Engineer: The target is a GCN5 family N-acetyltransferase from Gammaproteobacteria.

Target sequence: MNSSLEAGDSALTARDAKISDAPQILTFIQALAEYEKEPMAVTATVADIEAALFAPQATVTALIFEYNSASIGFAVYFQNFSTWLGRHGLFLEDLYIAPEYRRRGFGRAALRVLAQRAVNARCARFEWNVLNWNTPAIDLYEAVGAKPQSEWTGYRLDGAALRRFAAGE

Starting minibinder: MTFEEKKAQVKRLFEDPEQREEYRRKAREAGYSDEIVEGQFEALADDEFMDDLVKVLKVRAKRDGVSFDEFMDNLSDDELLDAMEFL

Computed backbone of the complex, before any changes:
Amino acid sequence: MNSSLEAGDSALTARDAKISDAPQILTFIQALAEYEKEPMAVTATVADIEAALFAPQATVTALIFEYNSASIGFAVYFQNFSTWLGRHGLFLEDLYIAPEYRRRGFGRAALRVLAQRAVNARCARFEWNVLNWNTPAIDLYEAVGAKPQSEWTGYRLDGAALRRFAAGE
Amino acid sequence: MTFEEKKAQVKRLFEDPEQREEYRRKAREAGYSDEIVEGQFEALADDEFMDDLVKVLKVRAKRDGVSFDEFMDNLSDDELLDAMEFL
């Protein structure tokens, strides 16, 4: 589904990604990782992206943002669940706008599209993480009314430790 | 100060042609191409963009524990460009 907004935002459109977008999505993922100061962290291949987003059992959605028929950015999101609310939420994994389109209102417009997706899907919450040093992003998020959830600490078990624990070692 | 008064203060930064040329010069020194700068000037004419910029500057002033006026009195060109980054 495509959407567009009035005036400066009206030039930005968003559409669901299709499998032919997988190479572009990987390029955007690599650019975002570079911005986040982790250029070597991306090990995903185009085939990994195709499988994750477009397989029959895929639970992750990607959007392409367009301006003047050019792909200028993307988002990746999925639904999570709150047992306390008994309702789904929308979790934003990635949001990226190419540098030449920044400071033009497109970052906020993209975030608004995602908020509309959450509301239309009857999600109770719209959530994401942000790197602590990324002040311009944090400013935008707080300006739109998002609040840090500092009462919770994220934990991760991965790699060999995950495999050993699962095996009973 | 009301939100509209804060907005007027921020708009005055960009209404003087000399101030706009200084912004252009500083953006180029920060490495932004002519295309990026032109797009940024188009956005400065947009009322919704200015609302968003005021909100971001208010967030920064609150984080610094100072009044909006005090924050604006000490705002550098580099800090302004940084605050605009994801708008």

Analyst: All structures and outcomes here are computed, so the rankings reflect predicted interfaces rather than measured affinities.

Engineer: The first variant combines p.Glu85His and p.Phe86Leu. The binder's Glu85 forms salt bridges with target Arg102 and Arg103, while its Phe86 nestles against target Tyr35, Arg102, Pro136 and Ala137. What happens?

Analyst: The pair scores far below the starting design, with no reliable binding pose. Losing the charge, the ring or both could be responsible.

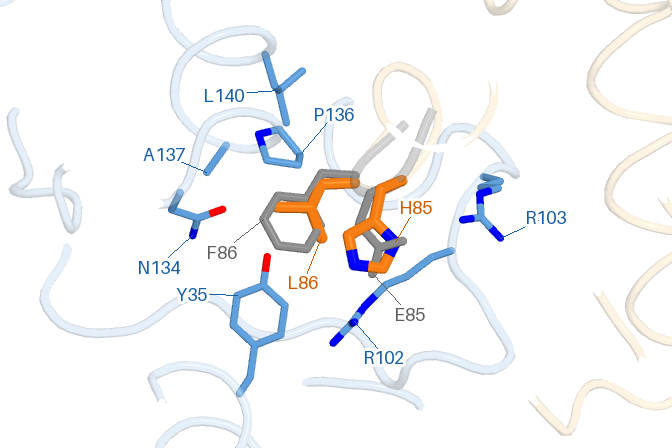
Edits p.Glu85His and p.Phe86Leu near target Tyr35, Arg102, Arg103 and Pro136, with old side chains gray, new ones orange and target residues blue. These views use one predicted model apiece and draw its polar contacts as dashes; a bond that most other predictions lack is treated as absent in the text.

Engineer: What about p.Ala30Leu? Ala30, in the binder's second helix, makes no consistent contact with the target.

Analyst: The ranking hardly moves, so the starting design stays. Leucine also finds no lasting partner, although binder Tyr32 now touches target Pro99.

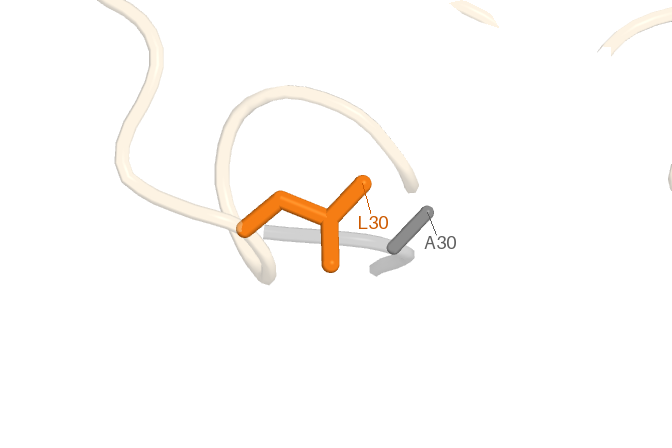
Edit p.Ala30Leu, with the old binder laid onto the new pose and no target residue close enough to draw.

Engineer: Take p.Glu85Asn alone, at the binder's helix 6 position that pairs with target Arg102 and Arg103.

Analyst: It ranks worse, and its placement is uncertain. Asparagine is shorter and neutral, so it probably cannot replace an acid between those arginines.

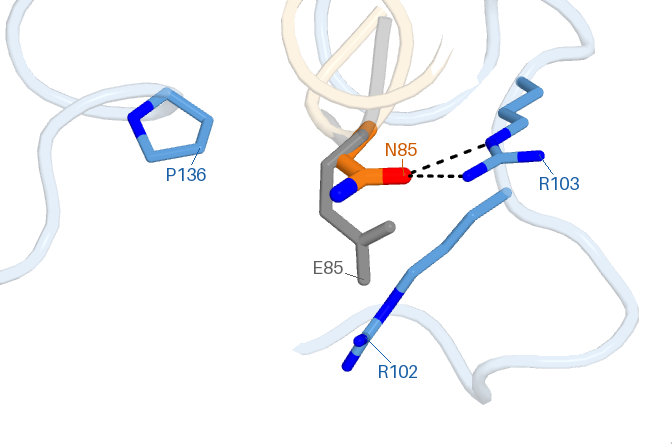
Edit p.Glu85Asn beside target Arg102, Arg103 and Pro136.

Engineer: How do p.Val56His and p.Leu87Phe fare together? Binder Val56, in helix 4, rests against target Asp139. The terminal Leu87 hydrogen-bonds, backbone to backbone, with target Arg103, Arg104 and Gly105.

Analyst: They are predicted to destabilize the complex greatly, leaving no dependable pose. Either ring might crowd its site, but their effects cannot be separated.

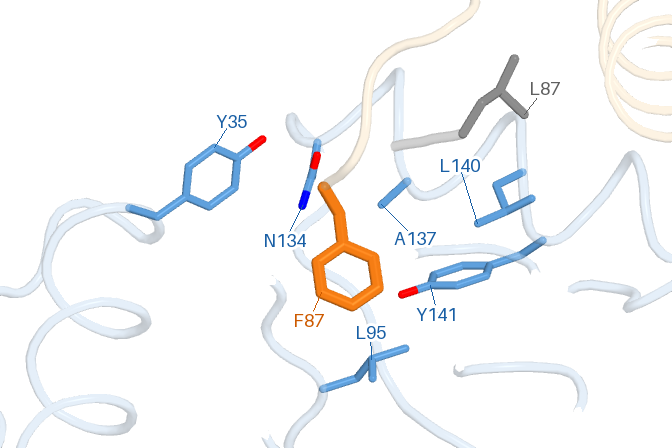
Edit p.Leu87Phe near target Tyr35, Leu95, Leu140 and Tyr141, with the variant laid onto the earlier design's pose.

Engineer: And p.Gln40Gly with p.Phe86Tyr? Gln40, in the binder's third helix, lies against target Arg103, and Phe86 sits by target Tyr35 and Pro136.

Analyst: This variant ranks far worse and cannot be placed with confidence. Glycine removes a contact and may loosen the helix, while tyrosine's hydroxyl may fit poorly. Neither edit can be singled out.

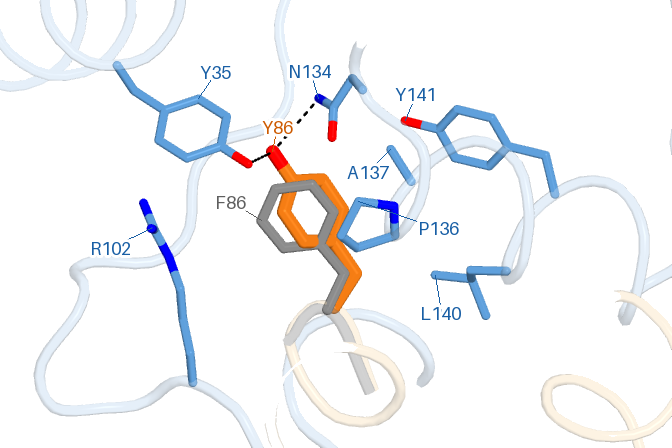
Edit p.Phe86Tyr among target Tyr35, Arg102, Pro136 and Ala137.

Engineer: Consider p.Phe49Glu. This ring in the binder's helix 4 covers target Arg103, Arg104 and Gly105.

Analyst: It scores far below the best design so far, without a trustworthy pose. An acid might seem suited to arginines, but this spot apparently needs a broad, flat surface against the loop.

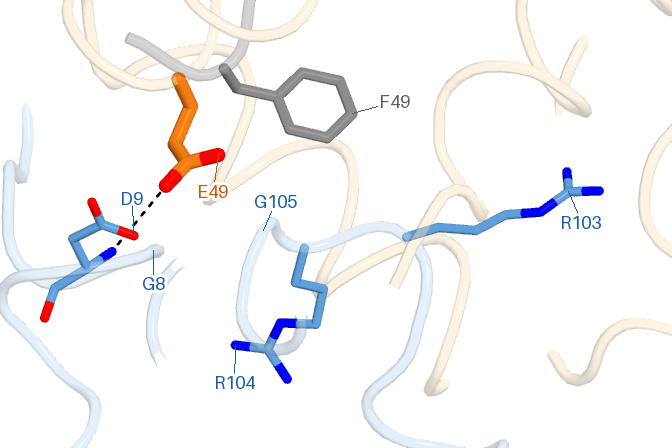
Edit p.Phe49Glu by target Asp9, Arg103, Arg104 and Gly105.

Engineer: What does p.Asp82Gln do? Binder Asp82, in helix 6, only grazes target Pro136.

Analyst: It scores about level and is not kept. Glutamine makes the same faint contact, suggesting that the charge here matters little.

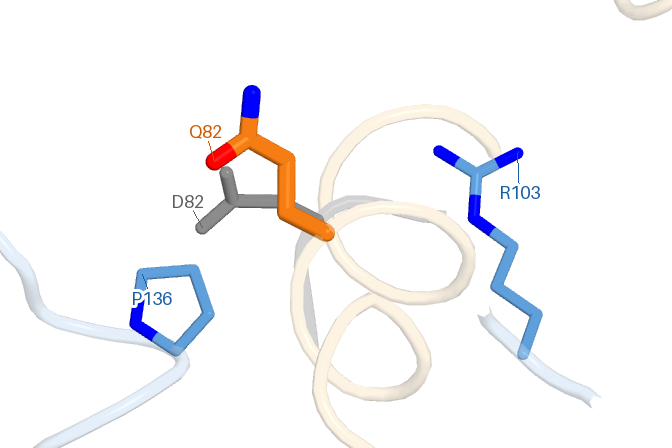
Edit p.Asp82Gln near target Arg103 and Pro136.

Engineer: Now p.Gly39Ala with p.Phe49Tyr. Binder Gly39, in helix 3, just brushes target Arg104, and Phe49 lies over the target's Arg103 to Gly105 stretch.

Analyst: The pair is predicted to stabilize the complex and becomes the best design so far. Ala39 presses against Arg104, while Tyr49 keeps the ring contacts and adds a hydrogen bond to Arg103's backbone. Alanine also favors helices more than glycine does. Either edit, or both, could supply the gain.

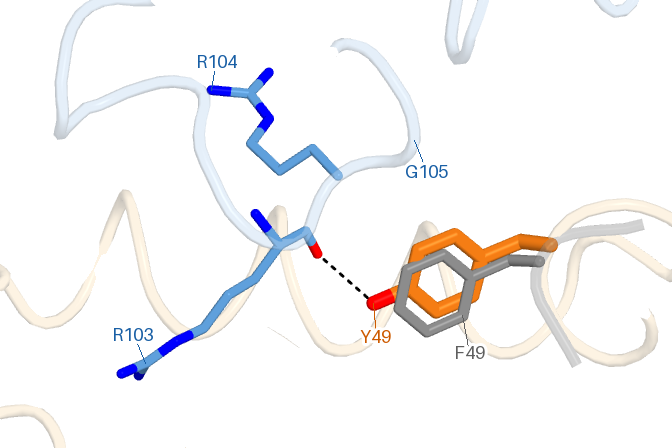
Edit p.Phe49Tyr against target Arg103, Arg104 and Gly105.

Engineer: On that background, what about p.Asp52Glu? Asp52, in the binder's helix 4, touches target Arg108 and forms a salt bridge with it.

Analyst: There is no real change in rank, so aspartate stays. Glutamate preserves both interactions, and its extra reach seems to add nothing.

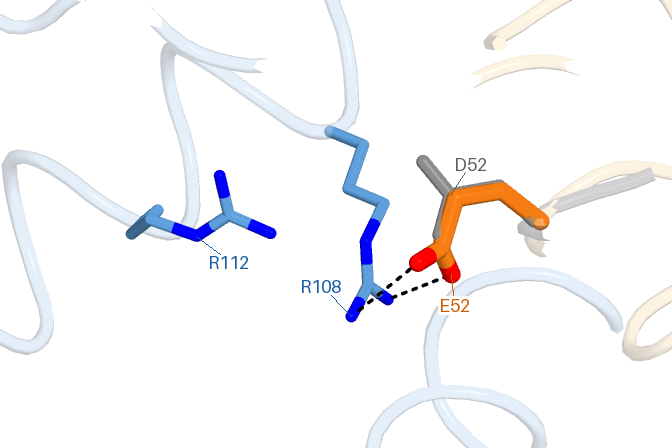
Edit p.Asp52Glu near target Arg108 and Arg112.

Engineer: How about p.Phe86His alone, where the binder's tail meets target Tyr35, Arg102, Pro136 and Ala137?

Analyst: That ranks worse. Histidine hydrogen-bonds to Tyr35 but loses Arg102, against which binder Glu85 also stops packing. A new contact between binder Lys55 and target Ala143 does not compensate. The site likely prefers a larger, nonpolar ring.

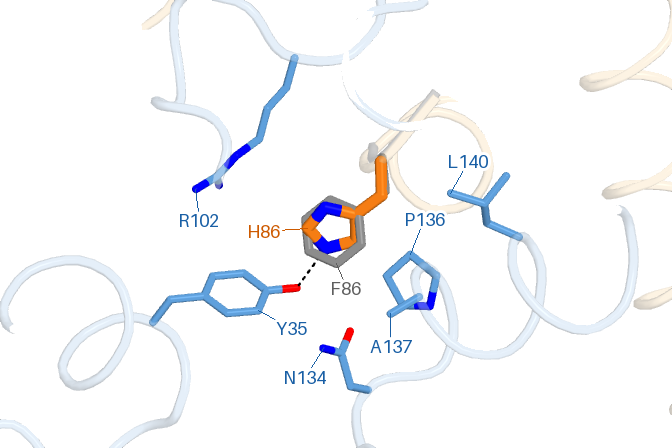
Edit p.Phe86His among target Tyr35, Arg102, Pro136 and Ala137.

Engineer: What follows from p.Asp52Gly, at the binder position bridging to target Arg108?

Analyst: It scores above the best design so far and is carried forward. The salt bridge disappears, and glycine scarcely reaches Arg108. The contacts don't explain the gain, though that bridge is evidently dispensable.

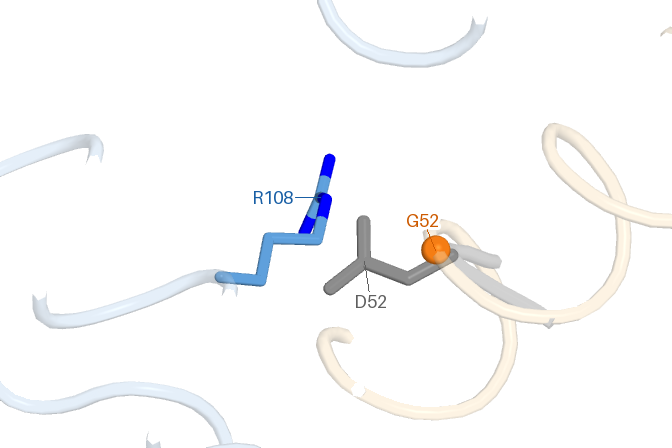
Edit p.Asp52Gly beside target Arg108.

Engineer: Then p.Val59Ala. Val59, farther along the binder's helix 4, sits against target Glu142 and Ala143.

Analyst: The predicted destabilization is large. Alanine hardly reaches either residue, so valine's branched bulk probably fills a necessary space between the helices.

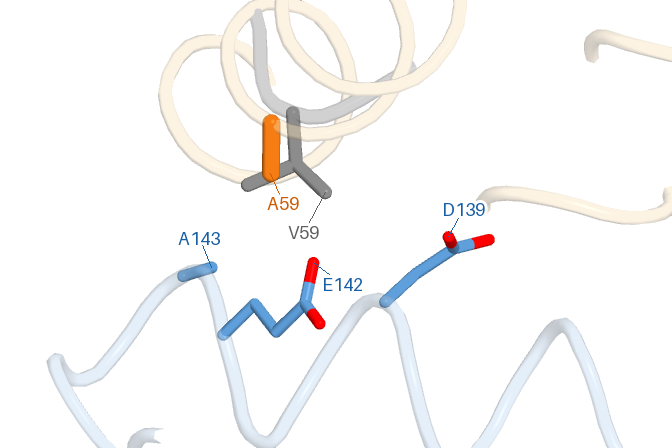
Edit p.Val59Ala facing target Asp139, Glu142 and Ala143.

Engineer: And p.Ile36Ala? Ile36, in the binder's helix 3, leans on target Glu100.

Analyst: It ranks about the same and is not adopted. The Glu100 contact fades, and binder Gln40 loses a hydrogen bond to the backbone of target Arg102. Both seem to contribute little.

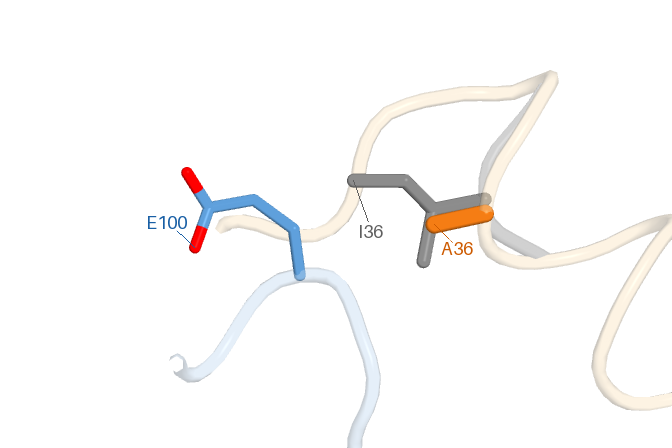
Edit p.Ile36Ala near target Glu100.

Engineer: What about p.Tyr49Lys? Binder Tyr49 covers target Arg103 through Gly105 and hydrogen-bonds to Arg103's backbone.

Analyst: Lysine scores far below tyrosine, and the pose becomes unreliable. Repulsion from the arginines may contribute, but glutamate also fares badly here, so the missing aromatic ring is the likelier common cause.

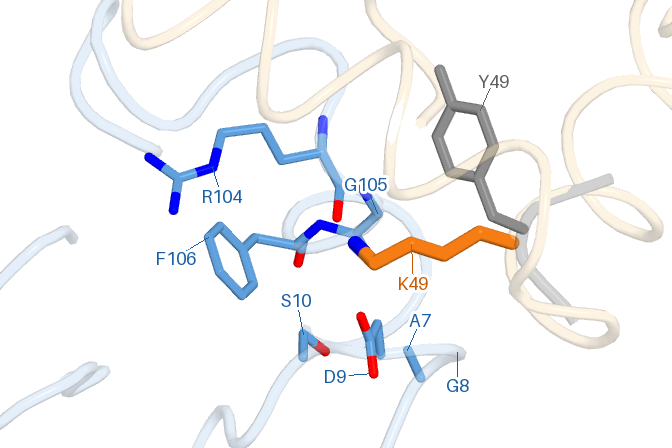
Edit p.Tyr49Lys near target Asp9, Arg104 and Gly105, with the variant laid onto the earlier design's pose.

Engineer: Take p.Met84Glu. Met84, in the binder's helix 6, lies along target Arg103.

Analyst: It ranks far worse. Glu84 still touches Arg103, and binder Asp51 gains a salt bridge to target Arg108. However, binder Glu85 trades its Arg103 salt bridge for simple contact, Gln40 loses its hydrogen bond to target Arg102, and Asp82 slips off target Pro136. Methionine's nonpolar chain may support the packing around Arg103 in a way an acid cannot.

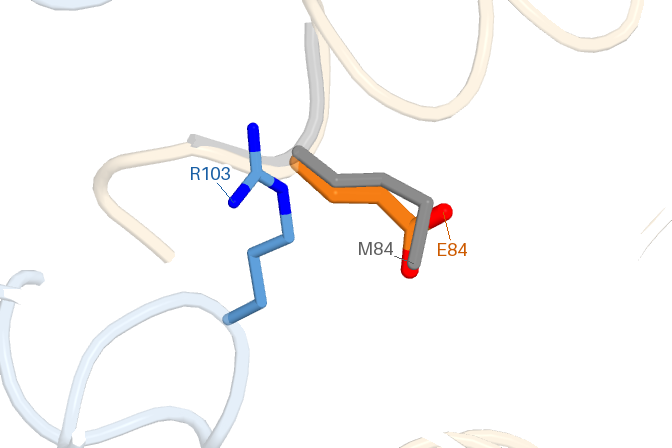
Edit p.Met84Glu beside target Arg103.

Engineer: How does p.Tyr23Arg fare? Tyr23, in the binder's helix 2, makes only glancing contact with target Arg103.

Analyst: It is predicted to destabilize the complex severely, and no convincing pose emerges. So light a contact doesn't explain that. Tyrosine may support the binder's fold, or the added positive charge may repel Arg103.

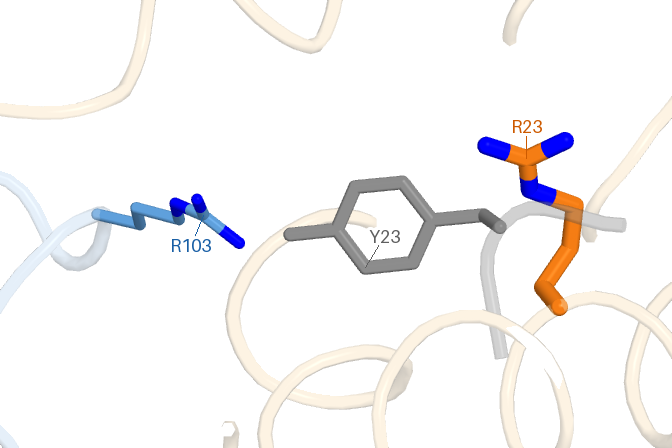
Edit p.Tyr23Arg near target Arg103, with the variant laid onto the earlier design's pose.

Engineer: What does p.Ala30Leu do on the current background? Binder Ala30 still has no regular partner on the target.

Analyst: This time it ranks better and is kept. Leu30 lightly touches target Arg103. Binder Tyr32 swaps packing against Arg103 for hydrogen bonds to it and to the backbone of target Pro99, while binder Glu85 exchanges its Arg103 salt bridge for packing. Leucine may help indirectly by repositioning its neighbors. Since it made no difference earlier, the benefit may depend on the edits adopted since.

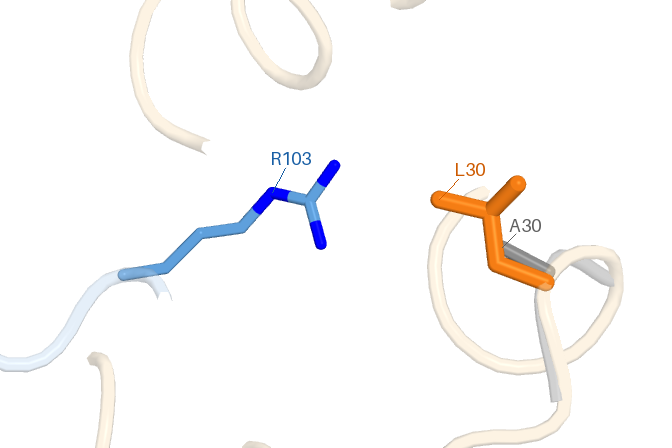
Edit p.Ala30Leu near target Arg103.

Engineer: Which design is best overall?

Analyst: The one carrying p.Ala30Leu, p.Gly39Ala, p.Phe49Tyr and p.Asp52Gly. It scores far above the start, with a confidently predicted interface.

Final sequence: MTFEEKKAQVKRLFEDPEQREEYRRKARELGYSDEIVEAQFEALADDEYMDGLVKVLKVRAKRDGVSFDEFMDNLSDDELLDAMEFL

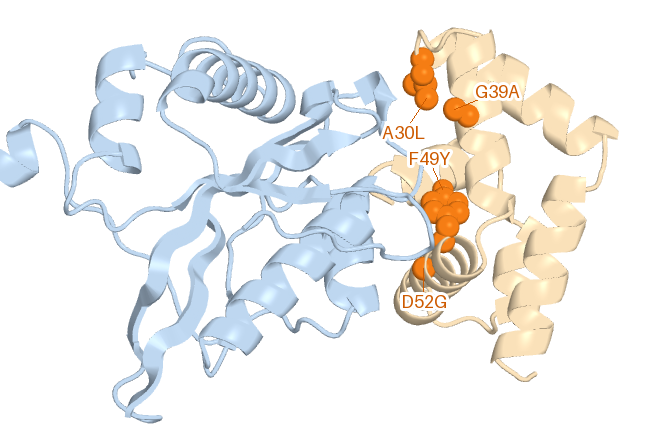
The final complex, with the target pale blue, the binder pale orange and side chains that differ from the start as orange spheres.

Engineer: So what does this target want from a binder?

Analyst: The predictions favor close packing around the target's Arg102 to Gly105 loop. On the binder, that means an aromatic ring at 49, methionine at 84 and glutamate at 85 to pair with target Arg102. The best design adds alanine at 39 and leucine at 30, and Leu87 anchors the loop through backbone hydrogen bonds.

Binder Phe86 supplies a nonpolar ring by target Tyr35 and Pro136, and Val59 supplies bulk against target Glu142 and Ala143. Binder Glu48, Arg60 and Arg63 retain salt bridges, though no variant tests them. Positions 36 and 82 tolerate the edits tried, and 52 does better with glycine than with an acid.

The predictions argue against either charge at 49, an acid at 84, arginine at 23, asparagine at 85, histidine at 86 or shrinking Val59. Although this surface is rich in arginine, they give no support to trading well-fitted nonpolar side chains for acids.